# Mutating a nanobody against a DUF5675 domain-containing protein

Target, a DUF5675 domain-containing protein: MLVKIEDGFYLNSQHIIAVRISKNITDGCFMVGVEYTPHNTQALGIYQKTFANKIEAEIYLQNLHQQISK

Starting nanobody, numbered sequentially along its chain: QVKLEESGGGLVQAGGSLRLSCAASGRTISDLLMGWFRQTPGKERELVAAISRGDGGTHYADSVKGRFTISRDNAKSTVYLQMNSLKPEDTAVYYCAALDSDDLEQYWGPGTQVTVSS

Co-folded model of the target and the binder:
């Protein structure tokens, strides 16, 4: 199943290792990180997206969860 | 920066088991996405297994599912690959890899040879 990470970037759900949210202590922003294996399988991958507040990060994370759960 | 060094490779009969270790220095491994790759001569390097930062989420290549287990010991800064029910086609150089989320740099060990005889 394809999961939309952002416009123009999709991952097969079976290539996603973990999705996590964290707070950057330096600037107080929130990040969502997607750990994955690229489809060519020659490297490890991390996609990160930064949000100004926790609520926006949680909405993004819930959207990913809904895509994976379908 | 991170230094990785593999150990535990060697010669083993088909059906046997080996445990590979990857020791990391320079950084705590709880902050690293880590994995094992393997390469045979004339072929591209392929992913074997990966383990997520922190909570131990794992991913395996289809060819090793049910036979290999990746794990980590954060106190020893070491990632393991337990390889059971080995087959001759598992013969390869096995590389430990790490990806640091802070700088997005990928680090590699020098590799360890695993040879599975029939």
């Amino acid at each position: 199943m394809l999961v939309k990470i952002e416009d123009g970037f999709y991952l097969n759900s079976q290539h996603i290792i973990a999705v996590r949210i964290s707070k950057n202590i330096t600037d107080g922003c929130f990040m969502v990180g997607v750990e994955y294996t690229p489809h060519n399988t020659q490297a490890l991958g991390i996609y990160q997206k930064t949000f100004a507040n926790k609520i926006e990060a949680e909405i993004y994370l819930q959207n990913l969860h809904q895509q994976i759960s379908k | 920066q991170v230094k990785l060094e593999e150990s535990g490779g060697g010669l083993v009969q088909a059906g046997g088991s080996l445990r590979l270790s990857c020791a990391a220095s320079g950084r705590t491994i709880s902050d690293l996405l880590m994995g094992w790759f393997r390469q045979t001569p004339g072929k591209e390097r392929e992913l074997v297994a990966a383990i997520s930062r922190g909570d131990g989420g794992t991913h395996y290549a289809d060819s090793v599912k049910g036979r290999f287990t990746i794990s980590r010991d954060n106190a020893k800064s070491t990632v393991y690959l337990q390889m059971n029910s080995l087959k001759p086609e598992d013969t390869a150089v096995y590389y430990c890899a790490a990806l640091d989320s802070d700088d997005l740099e990928q680090y590699w060990g020098p590799g360890t040879q695993v040879t599975v005889s029939s």

Nothing here is measured in a laboratory: the structures and the effects of the mutations are all computed predictions.

1. The mutant L99I/S101Y is predicted to bind about as well as the starting design. In the binder's CDR3, I99 lies against target L44, G45 and I46 just as leucine does, so this nonpolar patch appears to accept either isomer. Binder S101 only grazes target I46 and Q48, whereas the larger Y101 packs against I46 and E35 and forms a hydrogen bond with E35. Meanwhile binder R53 loses its salt bridge to the same glutamate, so the gain and the loss may cancel. The starting design remains the running best.

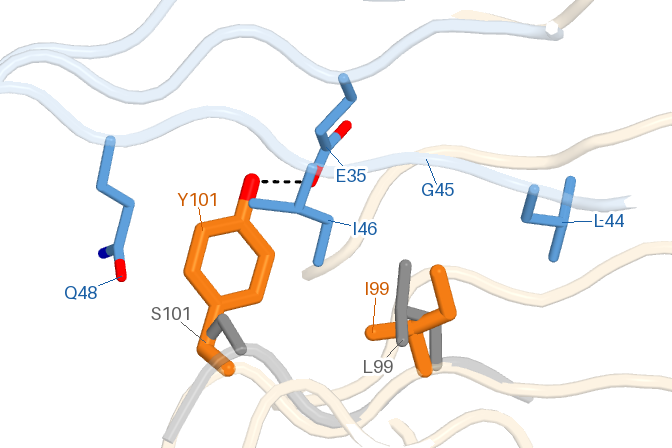
L99I/S101Y is shown with target E35, L44, G45, I46 and Q48, with old side chains in gray, new ones in orange and target residues in blue. The close-ups each come from a single predicted structure, whose polar contacts are dashed; the discussion ignores those that don't recur across predictions.

2. With R53Q/A97W, predicted affinity falls. In the running best, R53 of CDR2 forms a salt bridge with target E35 and lies against target R20, making a backbone hydrogen bond there despite their like charges. Binder A97, at the base of CDR3, has only a marginal contact with target L44. The mutant yields no reliable model of the complex, so its contacts are unknown. Glutamine cannot form the salt bridge, and tryptophan may be too large for its site, but the two effects cannot be separated. Neither mutation is kept.

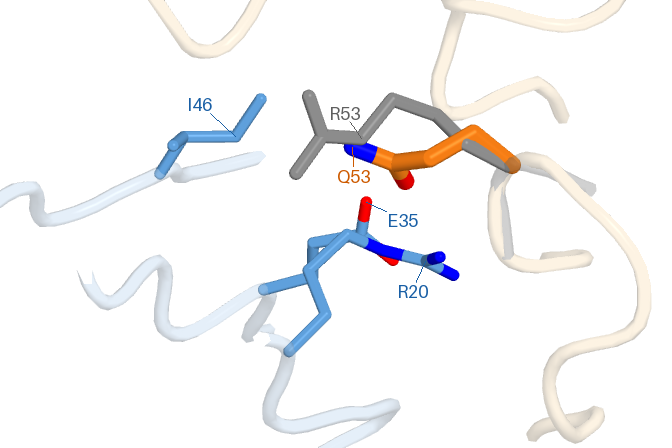
R53Q is shown with target R20, E35 and I46, with the mutant laid onto the earlier design's pose.

3. D55Q leaves predicted binding essentially unchanged. Binder D55, in CDR2, sits at the very edge of contact with target R20, and Q55 makes no consistent contact at all. An aspartate near an arginine might look useful, but this pair seems too loosely associated for the charge to matter. The running best stays as it is.

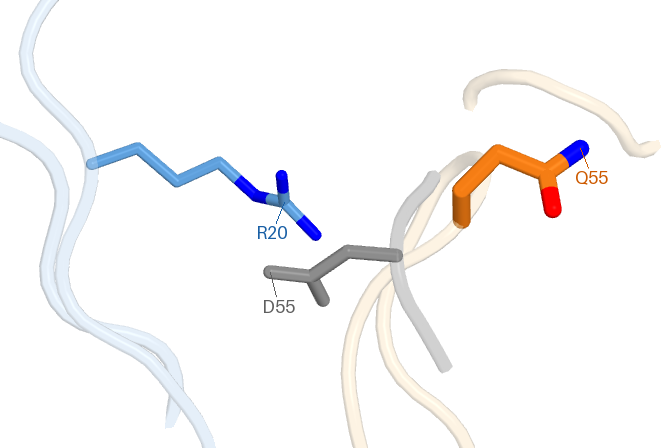
D55Q is shown with target R20.

4. The mutant L33N/R53E is predicted to bind worse. Binder L33, in CDR1, nestles among target I17, E35, L44 and I46, a largely hydrophobic surface that suits leucine better than a polar asparagine. At binder position 53, glutamate could attract target R20, but it would also replace the salt bridge to target E35 with a repulsion. Either mutation could be responsible, and the mutant cannot be placed on the target with enough confidence to tell. Both are discarded.

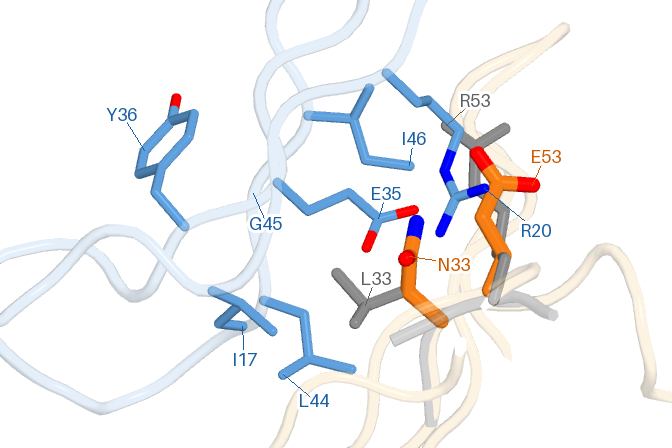
L33N/R53E is shown with target I17, R20, E35, Y36, L44, G45 and I46, with the mutant laid onto the earlier design's pose.

5. For G57S, the modelled interaction is about as strong as before. Binder G57, in CDR2, brushes target I17, and serine brushes both I17 and A18. There seems to be room for a small side chain beside this target strand, but serine finds no hydrogen bond or firm packing there. The running best keeps its glycine.

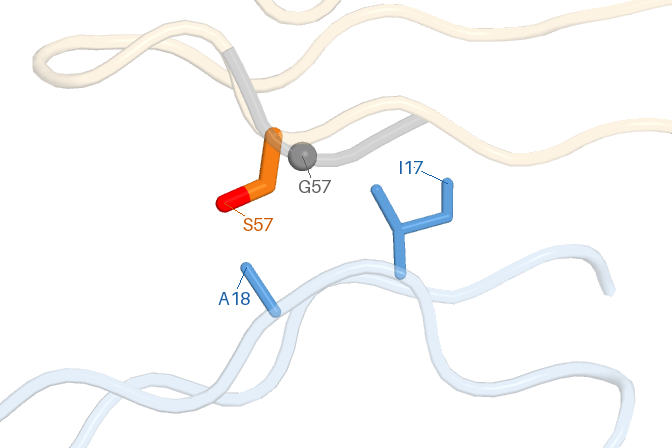
G57S is shown with target I17 and A18.

6. A97V/S101A makes no appreciable difference to predicted affinity. The extra methyl groups of binder V97 turn a marginal contact with target L44 into real packing. Binder A101 stays at the fringe of target I46 and Q48, as serine does, which suggests that the hydroxyl contributes little. An added hydrophobic contact evidently need not improve the prediction, and the starting design is still the running best.

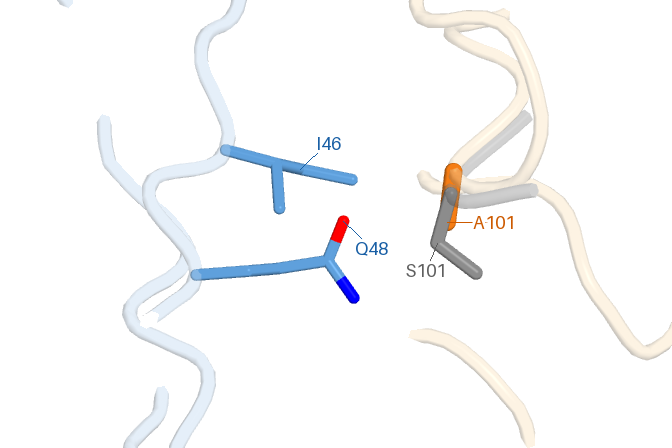
S101A is shown with target I46 and Q48.

7. The mutant R53M/S101A is predicted to bind more tightly. Binder M53 gives up arginine's salt bridge to target E35 and its contacts with target R20, and instead packs against E35 and makes a backbone hydrogen bond to it. Methionine preserves a long, flexible side chain while removing a positive charge from beside R20, which may outweigh the lost ion pair. Binder A101 now makes a backbone hydrogen bond to target Q48. Since S101A brings no gain in mutant 6, R53M is the likelier cause, although it is not tested alone. Both mutations enter the new running best.

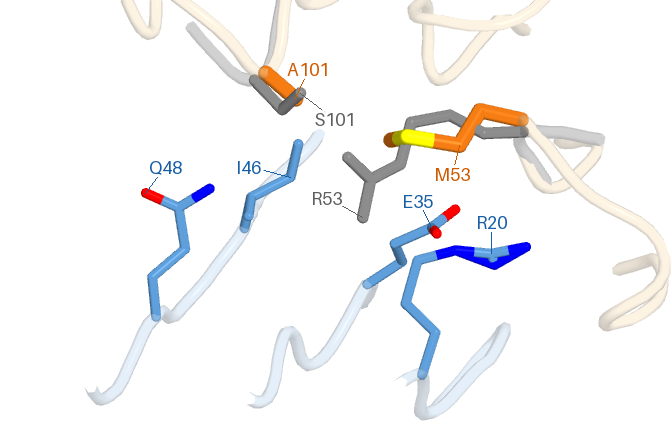
R53M/S101A is shown with target R20, E35, I46 and Q48.

8. Predicted affinity rises with L99K/D102R. Binder L99 packs against target L44, G45 and I46. K99 keeps the contacts with L44 and I46 and adds a hydrogen bond to the backbone of L44, while binder Q106 stops packing on that residue. Lysine can suit such a site because its methylene groups cover nonpolar surface and its amino group can reach a backbone carbonyl. Binder position 102, also in CDR3, has no lasting target contact as either aspartate or arginine. The pair makes the loop considerably more positive, however, so an indirect contribution from R102 is possible. This mutant becomes the running best.

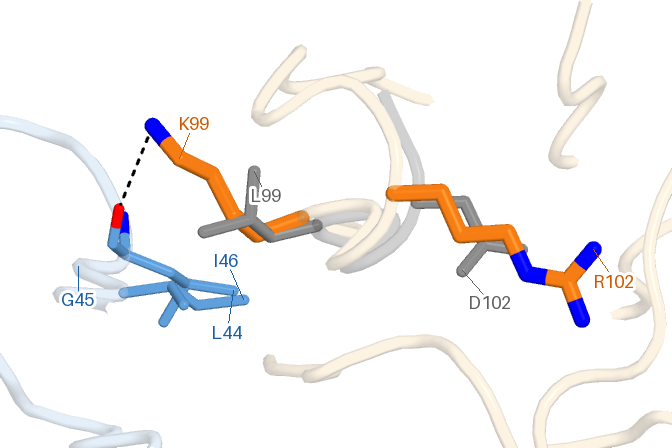
L99K/D102R is shown with target L44, G45 and I46.

9. S52L/L104V is predicted to bind far more weakly. In the running best, S52 of CDR2 forms hydrogen bonds with target R20 and E35, and L104 of CDR3 packs against target I46. The mutant has no dependable pose, so any explanation rests on these old contacts. Leucine at 52 would push a bulky nonpolar group between two charged residues, while valine at 104 may be too short to reach I46. The loss cannot be assigned to one of them, and the running best retains S52 and L104.

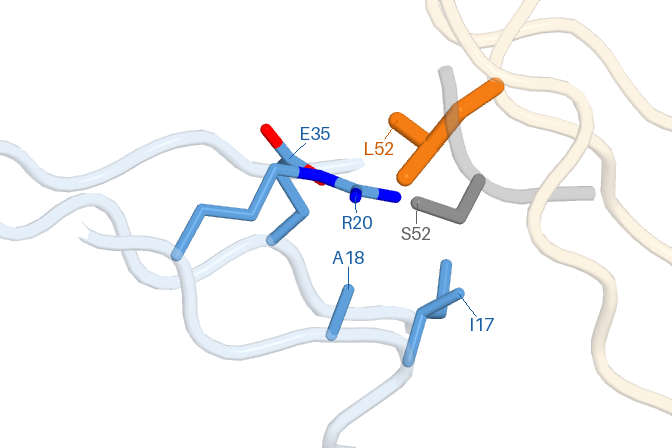
S52L is shown with target I17, A18, R20 and E35.

10. With G56D/H59L, both in CDR2, the modelled interaction gets stronger. Binder G56 hardly reaches target A18 and R20, but D56 forms a salt bridge with R20, at the price of lying near the like-charged target E35. Binder H59, which at this stage packs on target T37 and hydrogen bonds to the backbone of Q14, gives way to a leucine resting on target H15 and I17. Binder A50 also gains packing against I17, while the hydrogen bonds from binder S52 to target E35 and from binder K99 to target L44 disappear. The new ion pair and the fuller cover of a hydrophobic side chain could each explain the gain. Both mutations are carried forward.

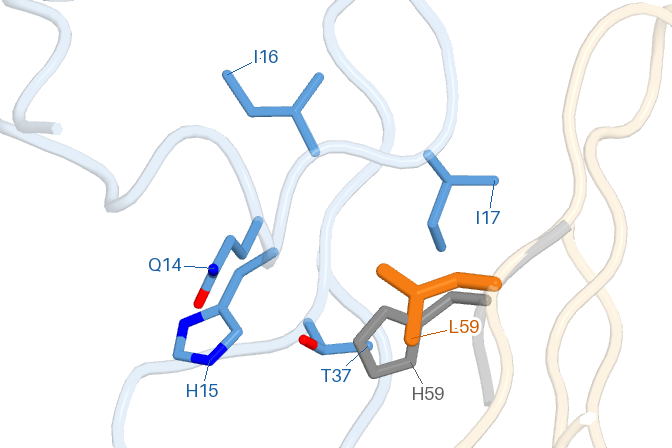
H59L is shown with target Q14, H15, I16, I17 and T37.

11. The single mutant Q106S is predicted to bind better. Binder Q106, in CDR3, packs against target A43 and hydrogen bonds to the backbone of L44, whereas the shorter serine has no persistent contact. Elsewhere, binder L47 gains packing against target T41, and binder K99 against target G45. Removing the glutamine may let this stretch of the target settle more closely against the nanobody. Here the improvement belongs to one mutation, even though that mutation gives up its own contacts. S106 joins the running best.

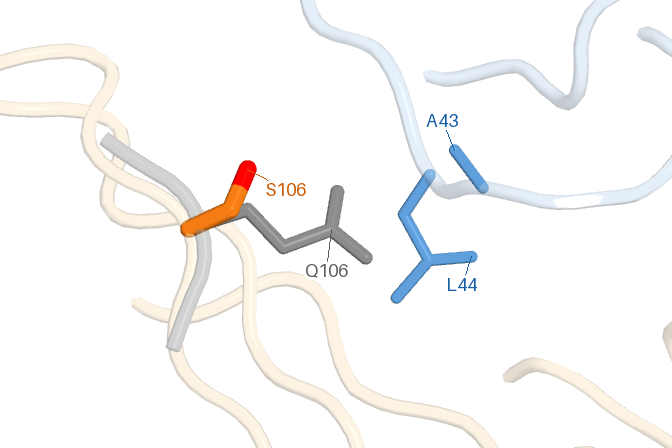
Q106S is shown with target A43 and L44.

12. Predicted binding is weaker for G54Y/D103T. Binder G54, in CDR2, has only a glancing contact with target R20, and Y54 packs against it, as aromatic rings often do with arginine. Binder position 103, in CDR3, makes no steady contact before or after, but binder K99 loses its packing on target G45. The added contact with R20 does not account for the decline, which could instead reflect a change in the shape of either loop. Neither mutation is adopted.

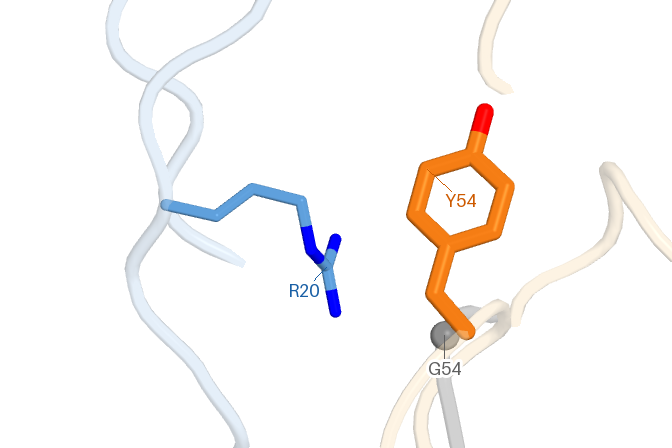
G54Y is shown with target R20.

13. The mutant S52A/D55G is predicted to bind much as the running best does. By now binder S52 only skims target I17, A18, R20 and E35, and alanine does the same. Binder position 55 stays out of regular contact. Binder M53 picks up packing on target R20, and binder D56 is no longer close to target E35, without a clear net benefit. Read alongside mutant 9, this suggests that small size matters more than the hydroxyl at position 52, at least in this background. The running best is unchanged.

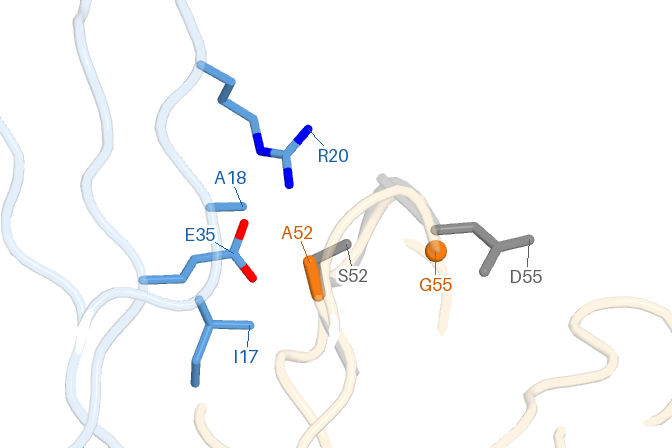
S52A/D55G is shown with target I17, A18, R20 and E35.

14. M53D causes a large fall in predicted affinity. Binder M53 packs against target E35 and makes a backbone hydrogen bond to it, but no credible pose emerges with aspartate. A short acidic side chain would probably lose the packing and repel E35, with binder D56 already adding negative charge nearby. This single mutation fits the earlier results at position 53: arginine and methionine, with their long nonpolar stretches, are accommodated, while glutamine and glutamate appear only in mutants predicted to bind worse. Methionine stays.

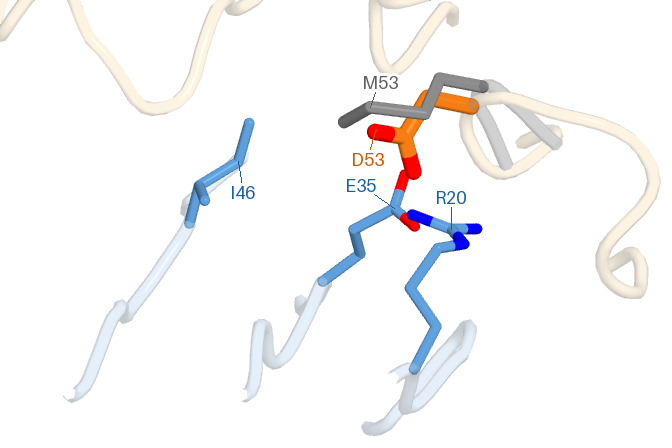
M53D is shown with target R20, E35 and I46, with the mutant laid onto the earlier design's pose.

15. T28S/G54Y is predicted to bind more weakly than the running best. Binder position 28, in CDR1, has no stable contact with the target as threonine or serine, and binder Y54 again replaces glycine's slight contact with packing on target R20. The contacts themselves offer no reason for the loss. Because G54Y now accompanies a decline with two different partners, neither at the interface, it is the probable cause. The mutant is set aside.

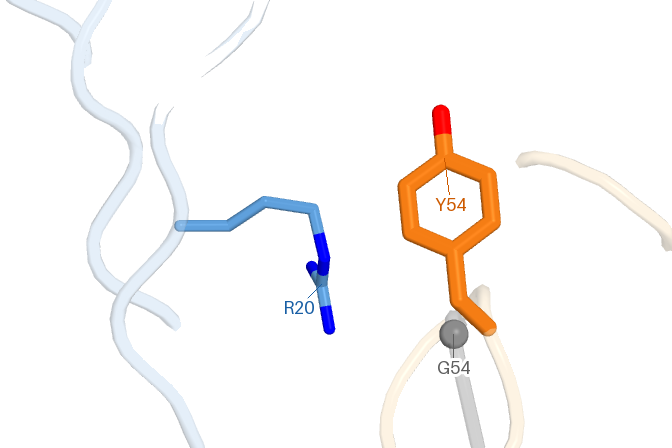
G54Y is shown with target R20.

16. With G54D/A98G, the modelled interaction gets weaker. Binder D54 forms a salt bridge with target R20, which glycine only approaches, and binder position 98, in CDR3, remains in marginal contact with target L44. Binder D56 is no longer near target E35, and binder K99 loses its packing on target G45. A98G may loosen CDR3, so the cause is uncertain. Still, every mutant that replaces G54 fares worse despite a new contact with R20, which suggests that CDR2 needs a backbone conformation most accessible to glycine. Both mutations are rejected.

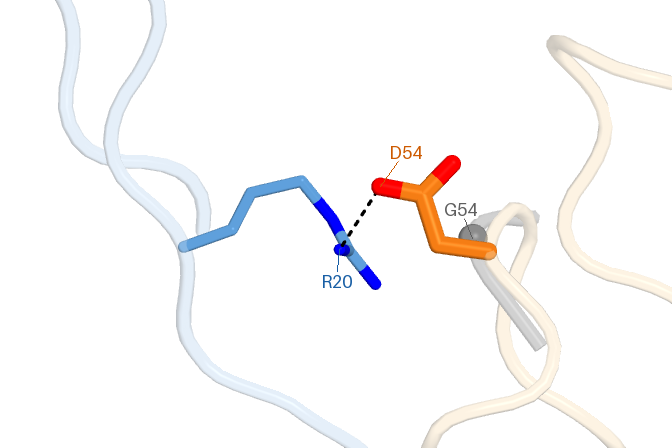
G54D is shown with target R20.

The best design overall is mutant 11, which carries R53M/G56D/H59L/L99K/S101A/D102R/Q106S. It is predicted to bind far better than the starting nanobody, and its interface is modelled with confidence.

Final sequence: QVKLEESGGGLVQAGGSLRLSCAASGRTISDLLMGWFRQTPGKERELVAAISMGDDGTLYADSVKGRFTISRDNAKSTVYLQMNSLKPEDTAVYYCAAKDARDLESYWGPGTQVTVSS

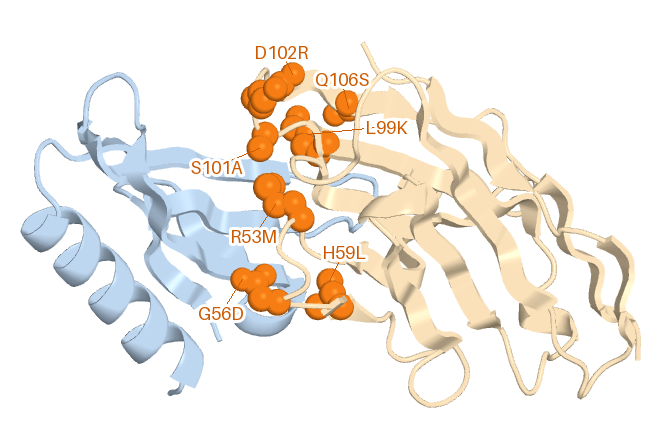
The whole final complex is shown with the target in pale blue, the binder in pale orange and the side chains that differ from the start as orange spheres.

Against this target, the predictions favor a binder that covers the hydrophobic side chains of I17, L44 and I46. Binder L33 touches all three, A50 and L59 lie against target I17, and K99 and L104 against target I46. Position 99 accommodates leucine, isoleucine or lysine, all of which offer nonpolar surface, and a small A101 accompanies a backbone hydrogen bond to target Q48. The target loop from T41 to L44 is held by binder framework residues: F37 packs along it, E44 hydrogen bonds to target Q42, and L47 pairs its backbone with that of target T41. These three are present throughout, so their importance is inferred from contacts alone. Beside that loop, serine is favored over glutamine at binder position 106.

At the target's charged pair, R20 and E35, the placement of each side chain appears to matter. The predictions favor a long, uncharged methionine at binder position 53, an aspartate at 56 to pair with R20, a small residue at 52 and glycine at 54. They argue most clearly against an acid at 53. With less certainty, because the mutations come in pairs, they also argue against bulk at 52 or 97, a polar residue at 33, a shorter side chain at 104, and replacing G54 to gain one more contact with target R20.